# Shaping a minibinder against a Colletotrichum ToxB-like protein

The target, a ToxB-like N-terminal ascomycota domain-containing protein from Colletotrichum: MKITAAIYLITGYISLAAAAGCQAELLNINQAVVGTGCVQMNYYANIYDSTRRAGYTVNANSNCGLSFGNIQVIPDGYSLRQAGYC

The starting binder, 66 residues long: FDPLQQAAMLREMVDRYVQNGRDPAPEQQIREFYDGFMDALDDVPDSPDVREARALARELLRELDQ

In silico complex, binder last:
């Protein structure tokens, strides 16, 4: 089924490239969410963690696989979780 | 904590905000980053990198507020 057909089930139009982002959650060692952000597929975004007062670069692939940017020092136990699309 | 790396992240967030037509959705997160970053800079020893990062962040806040 083409993406356009899936769209009309709810809105009925133009192809839904609108869900081209991955809703990301930044988790600390205790699995608490300390930051969130929308990361476009095949791109990156900076997600802010107010508990450390620092941002972290997060990459997303086309399947919403999330990873940290290669050159950052990541606090112990930090991880990423997809929480839907945006 | 790398002051210049964090300042570069803030610059990217502000630049993307401007490029996207100043969509209000990300604006609050950018301001939280700025406020937390400026507080964090006050808690570390002064250095050329800290001074440069603070100056850049203030310039970025002015651009955010345009």
């Amino acid at each position: 089924m083409k993406i356009t057909a899936a769209i009309y089930l709810i809105t009925g139009y133009i192809s839904l490239a609108a869900a081209a982002g991955c809703q990301a959650e930044l988790l600390n060692i205790n699995q608490a969410v300390v930051g969130t952000g929308c990361v476009q597929m095949n791109y990156y975004a900076n997600i802010y963690d107010s508990t450390r007062r620092a941002g972290y670069t997060v990459n997303a692939n086309s399947n919403c696989g999330l990873s940290f940017g290669n050159i950052q020092v990541i606090p112990d136990g930090y991880s990423l979780r997809q929480a839907g699309y945006c | 904590f790398d002051p210049l790396q964090q300042a570069a992240m803030l610059r990217e967030m502000v630049d993307r905000y401007v490029q996207n037509g100043r969509d209000p959705a990300p604006e609050q997160q950018i301001r939280e980053f700025y406020d937390g970053f400026m507080d964090a800079l006050d808690d570390v020893p002064d250095s050329p990198d800290v001074r440069e990062a603070r100056a850049l962040a203030r310039e970025l806040l002015r651009e955010l507020d345009q």

The target site lies mostly on strands, including Thr36 to Gln40, Tyr43 to Tyr48, and Arg53 to Gly55. Two binder helices face it. All structures and binding effects here are computed, not measured, and may be mistaken.

Each design changes binder residues in the incumbent, the best design so far.

## Arginine 16 to histidine, glutamate 32 to arginine

In helix 1, Arg16 rests against target Tyr43 and hydrogen-bonds to the Tyr44 backbone. In helix 2, Glu32 grazes target Tyr48. Does this design bind less or more avidly?

Far less avidly, by prediction, with no reliable placement. Histidine may be too short to replace arginine.

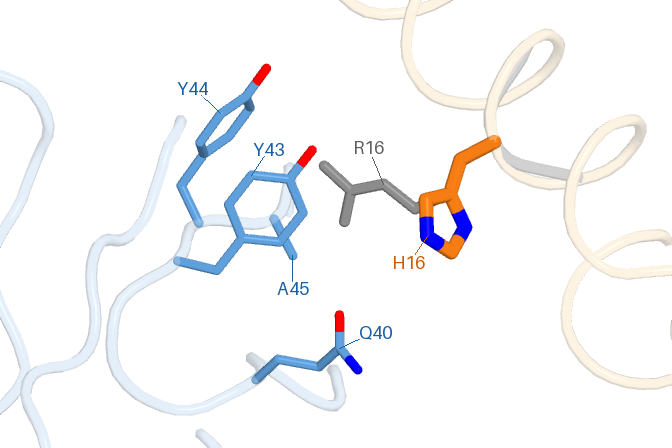
Arginine 16 to histidine, overlaid on the earlier pose, with the old side chain gray, the new orange, and target residues including Tyr43 and Tyr44 blue. In every panel, a dashed line is a polar contact in that particular model; the discussion ignores those that don't recur across predictions.

## Methionine 9 to leucine, phenylalanine 33 to tyrosine

Met9 in helix 1 touches target Asn46, Gly55 and Tyr56; Phe33 in helix 2 meets target Tyr48 and Gly55. Could these changes tighten the hold?

No, the predicted hold is much looser, and no dependable complex emerges. Leucine's branch or tyrosine's hydroxyl may crowd the interface.

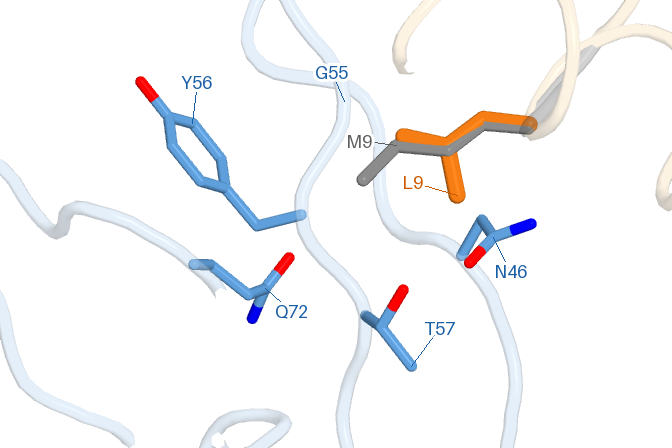
Methionine 9 to leucine, overlaid near target Asn46 and Gly55.

## Phenylalanine 1 to tyrosine, methionine 9 to tyrosine, glutamine 29 to glutamate, phenylalanine 37 to lysine

Phe1 and Phe37 skim target Arg53 and Tyr48 respectively. Met9 meets target Asn46, and Gln29 hydrogen-bonds to the target's Thr36 backbone. Is this a weaker binder?

Yes, far weaker as modelled, with its position unresolved. Burying new charges could be costly.

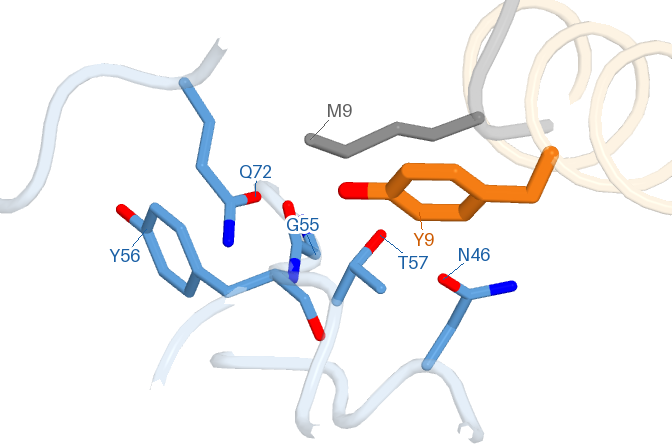
Methionine 9 to tyrosine, near target Asn46 and Tyr56.

## Phenylalanine 1 to leucine, arginine 16 to isoleucine

Terminal Phe1 brushes target Arg53, while Arg16 engages target Tyr43 and Tyr44. How would binding shift?

It is predicted to weaken sharply, leaving the contacts uncertain. Isoleucine's side chain cannot hydrogen-bond, which may contribute.

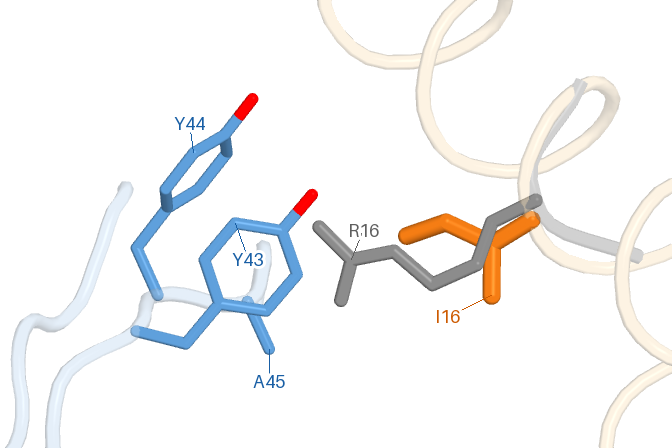
Arginine 16 to isoleucine, overlaid near target Tyr43 and Tyr44.

## Glutamine 5 to tyrosine, glutamine 6 to asparagine, glutamate 32 to isoleucine, phenylalanine 33 to isoleucine

Gln5 skims target Ile71 and Gln72, and Gln6 hydrogen-bonds to the target's Gly55 backbone. Glu32 grazes target Tyr48, where Phe33 rests. Is binding less or more avid?

Much less avid in the model, with no clear docking. Losing the aromatic ring is one possible cause.

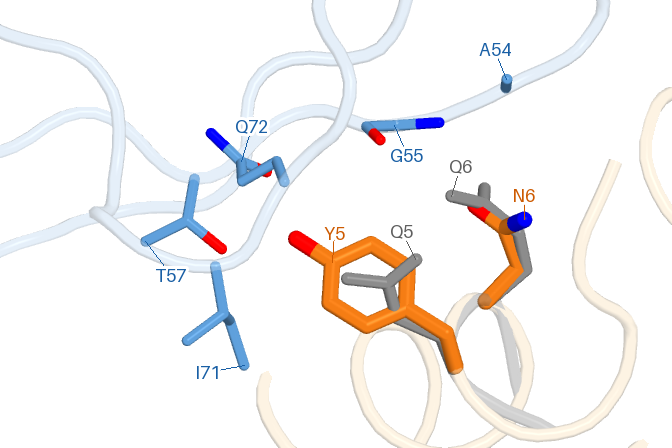
Glutamine 6 to asparagine and glutamine 5 to tyrosine, overlaid near target Gly55 and Gln72.

## Phenylalanine 1 to isoleucine, glutamine 6 to glutamate, glutamate 12 to glutamine, glutamate 32 to asparagine

Phe1 and Glu32 hardly reach the target, whereas Gln6 and Glu12 hydrogen-bond to target Gly55 and Asn46 respectively. Could the hold tighten?

No, the computed hold is far looser. No trustworthy arrangement emerges to explain why.

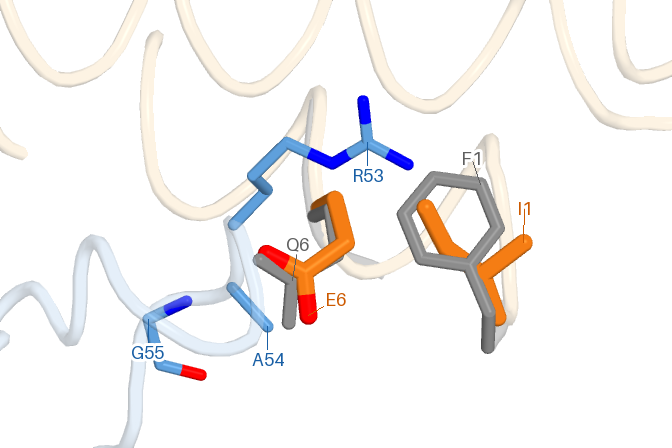
Glutamine 6 to glutamate and phenylalanine 1 to isoleucine, overlaid near target Arg53 and Gly55.

## Glutamine 6 to aspartate, glutamine 29 to asparagine, glutamate 32 to glutamine, aspartate 43 to glutamate

Gln6 and Gln29 bond to the target backbone at Gly55 and Thr36. Glu32 brushes target Tyr48, and Asp43 forms a salt bridge with target Arg53. Does binding weaken?

No, it is predicted to strengthen, and this design becomes the incumbent. Asp6 hydrogen-bonds to target Tyr48, Asn29 to the target's Cys38 backbone, and Gln32 to target Thr36. Binder Glu12 and Arg16 gain bonds to target Tyr44. Together these plausibly outweigh the lost salt bridge.

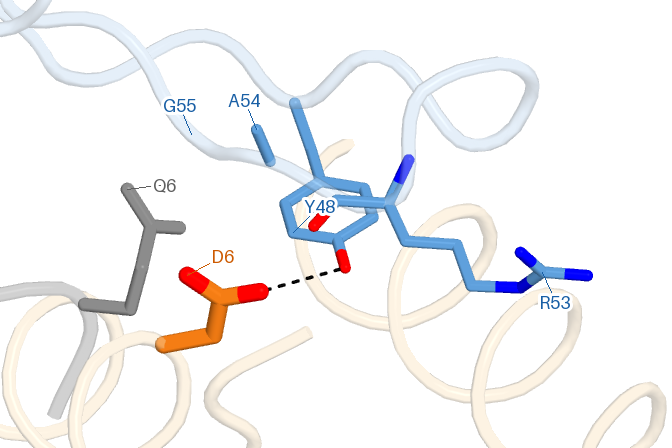
Glutamine 6 to aspartate, near target Tyr48 and Arg53.

## Alanine 25 to proline, proline 26 to methionine

Early in helix 2, Ala25 grazes target Cys38, and Pro26 has no lasting partner. How would binding respond?

It is predicted to strengthen greatly, and both changes carry forward. Pro25 nestles against target Ala20 and Gly21, and Met26 against target Tyr43. Binder Gln28 reaches target Cys38 and Asn29 bonds to the target's Asn46 backbone, though Met9 loses some packing. Proline suits a helix's first turn, and flexible methionine probably helps by covering the aromatic ring.

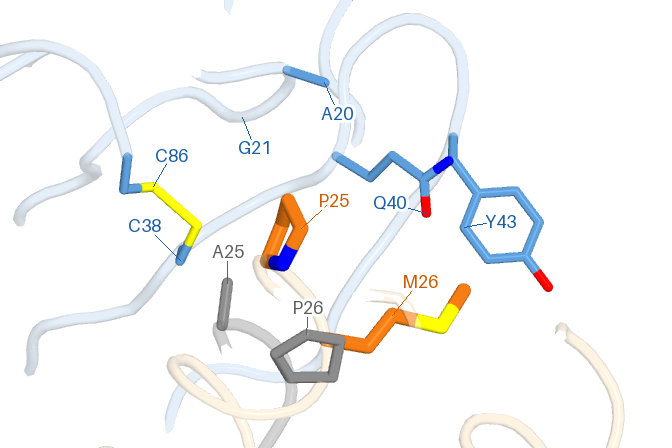
Alanine 25 to proline and proline 26 to methionine, near target Ala20, Gly21 and Tyr43.

## Aspartate 6 to glutamine, glutamine 32 to glutamate

Asp6 hydrogen-bonds to target Tyr48, and Gln32 to target Thr36 and the Cys38 backbone. Do these reversions make a weaker binder?

Yes, a far weaker one by prediction, without a credible placement. Glutamate lacks glutamine's hydrogen-bond donor, which the rearranged interface may need, but losing Asp6 could matter equally.

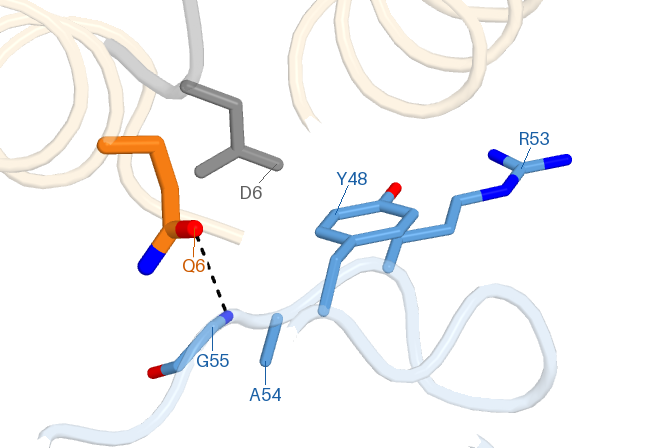
Aspartate 6 to glutamine, near target Tyr48.

## Valine 14 to leucine, aspartate 23 to proline

Val14 in helix 1 has no steady target partner, and loop residue Asp23 hydrogen-bonds to target Gln40. Does this design bind less or more avidly?

More avidly, as computed, making it the incumbent. Leu14 stays off the interface and Pro23 only skims target Gln40. Binder Asn29 leaves target Cys38 for Ala45, while Gln32 moves a hydrogen bond from target Thr36 to Gln23. These contacts offer no clear explanation; a stiffer loop or better internal packing might.

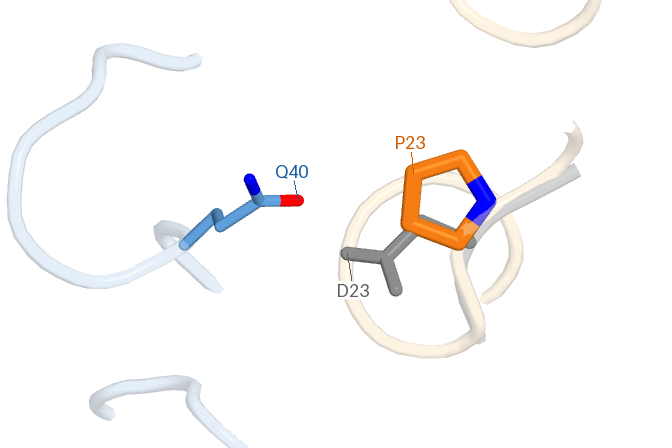
Aspartate 23 to proline, near target Gln40.

## Asparagine 29 to aspartate, glycine 36 to phenylalanine, phenylalanine 37 to leucine, proline 45 to aspartate

Asn29 bonds to the target's Asn46 backbone, Gly36 skims target Tyr48 and Ser50, and Phe37 leans on target Tyr48. Pro45 has no steady partner. Could the grip tighten?

No, the modelled grip is much looser, with no settled orientation. Charge beside the target backbone or bulk replacing glycine may be responsible.

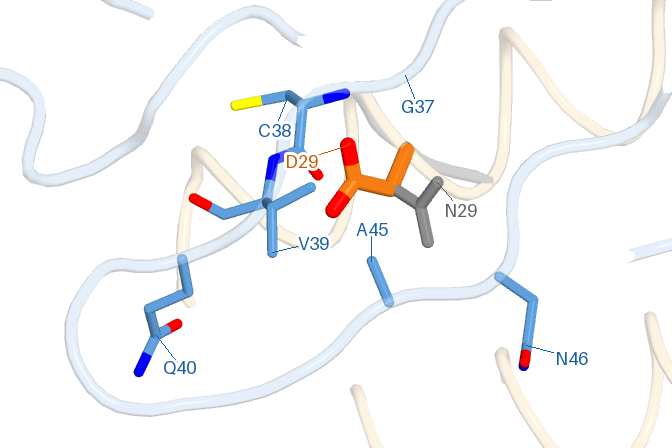
Asparagine 29 to aspartate, overlaid near target Ala45 and Asn46.

## Proline 25 to asparagine, asparagine 29 to aspartate, glutamine 32 to asparagine, glycine 36 to phenylalanine

Pro25 covers target Ala20, Gly21 and Gln40. Asn29 bonds to target Asn46, Gln32 bonds to target Gln23 and Cys38, and Gly36 grazes target Tyr48. Is this binder weaker?

Yes, it is expected to be far weaker, and its docking is uncertain. Asp29 and Phe36 are again suspects, though neither is tested alone.

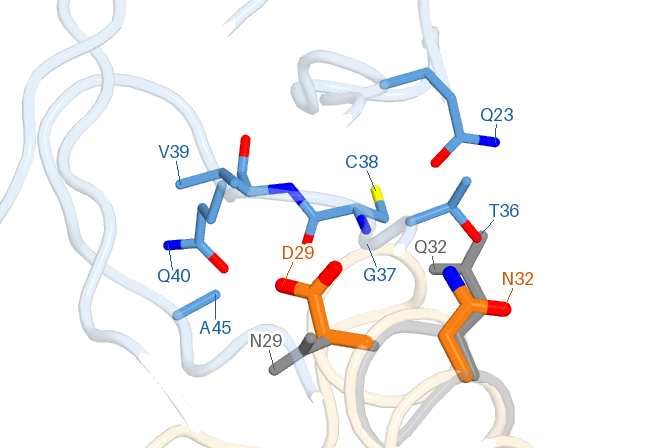
Glutamine 32 to asparagine and asparagine 29 to aspartate, overlaid near target Gln23 and Cys38.

## Proline 23 to arginine, phenylalanine 33 to histidine, phenylalanine 37 to leucine, alanine 40 to leucine

Pro23 brushes target Gln40, while Phe33, Phe37 and Ala40 cluster around target Tyr48. Which way would binding move?

Steeply downward, by prediction, with no convincing complex. Replacing both phenyl rings and enlarging alanine probably spoils the fit around that tyrosine.

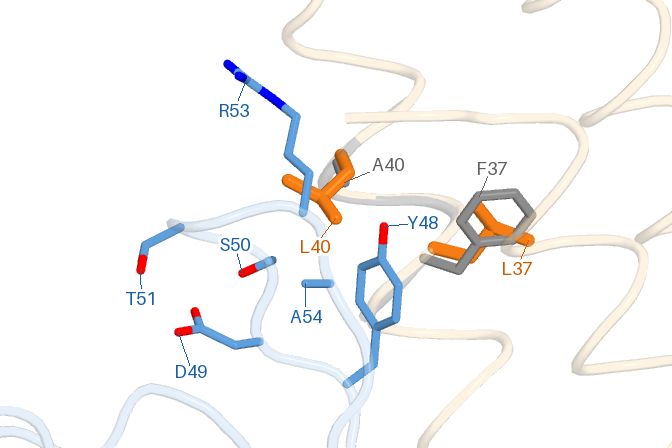
Alanine 40 to leucine and phenylalanine 37 to leucine, overlaid near target Tyr48, Ser50 and Arg53.

## Proline 23 to arginine, methionine 26 to glutamate, phenylalanine 37 to tryptophan, glutamate 43 to aspartate

Met26 and Phe37 rest on target Tyr43 and Tyr48 respectively; Pro23 and Glu43 skim target Gln40 and Ser50. Is binding less or more avid?

Less avid, as modelled. Trp37 still meets target Tyr48, and Arg23 and Asp43 make only glancing contact. Glu26 loses target Tyr43, and binder Pro25 and Gln28 lose packing, suggesting that charge suits this patch poorly.

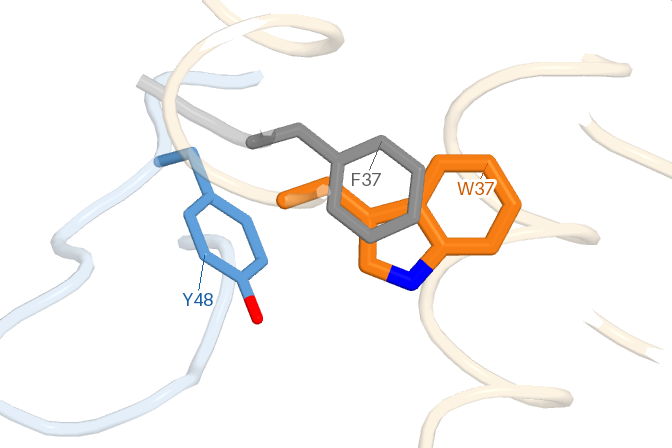
Phenylalanine 37 to tryptophan, near target Tyr48.

## Arginine 16 to threonine, methionine 26 to isoleucine

Arg16 lies against and hydrogen-bonds to target Tyr44, and Met26 covers target Tyr43. Could this pair tighten the hold?

No, the predicted hold is looser. Thr16 touches target Tyr43, but Ile26 finds no steady partner, and binder Pro25 and Gln28 again lose packing. The shorter, branched replacements may lack reach.

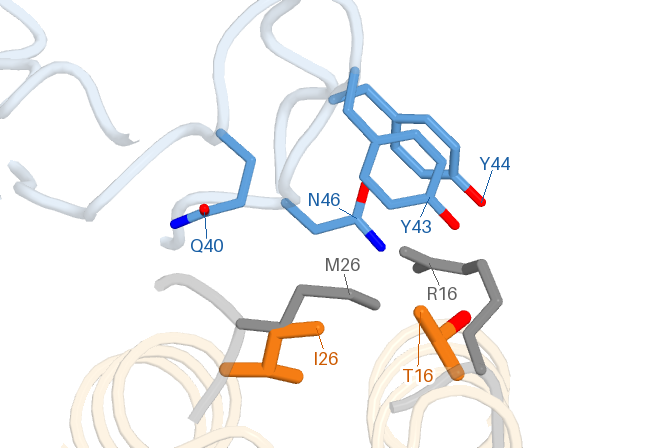
Arginine 16 to threonine and methionine 26 to isoleucine, near target Tyr43 and Tyr44.

## Phenylalanine 1 to lysine, phenylalanine 33 to histidine

Phe1 lies against target Arg53, and Phe33 against target Asn46 and Tyr48. How would binding shift?

It is predicted to weaken greatly, with no reliable placement. Lysine may repel the arginine, and polar histidine may pack poorly.

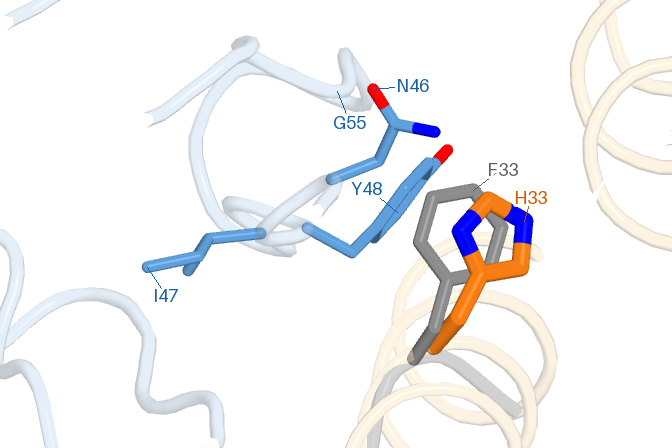
Phenylalanine 33 to histidine, overlaid near target Asn46 and Tyr48.

## What this target wants

The best design, predicted to bind far better than the start: FDPLQDAAMLREMLDRYVQNGRPPPMEQNIRQFYDGFMDALDEVPDSPDVREARALARELLRELDQ

It carries the new residues Asp6, Leu14, Pro23, Pro25, Met26, Asn29, Gln32 and Glu43.

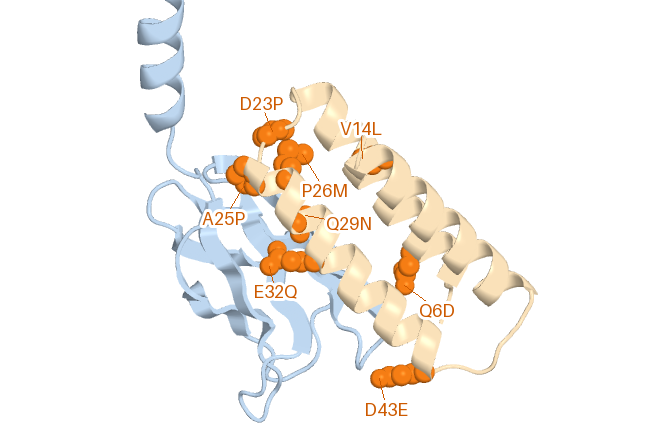
The final complex, with the target pale blue, the binder pale orange and changed side chains as orange spheres.

The predictions favor nonpolar packing by binder Phe33, Phe37 and small Ala40 around target Tyr48, with Asp6 supplying a hydrogen bond. Binder Met9 and Met13 cover target Asn46, long Arg16 reaches target Tyr44, and Phe1 meets target Arg53.

Early in helix 2, they favor compact Pro25 beside target Ala20 and Gly21, flexible Met26 on target Tyr43, and neutral amides at binder positions 29 and 32 that bond to the target backbone.

Because changes always come in groups, individual preferences remain inferences. With that caution, the predictions favor avoiding acids at binder positions 26, 29 and 32, bulk at 36 and 40, shorter residues at 16, and replacements for Phe33.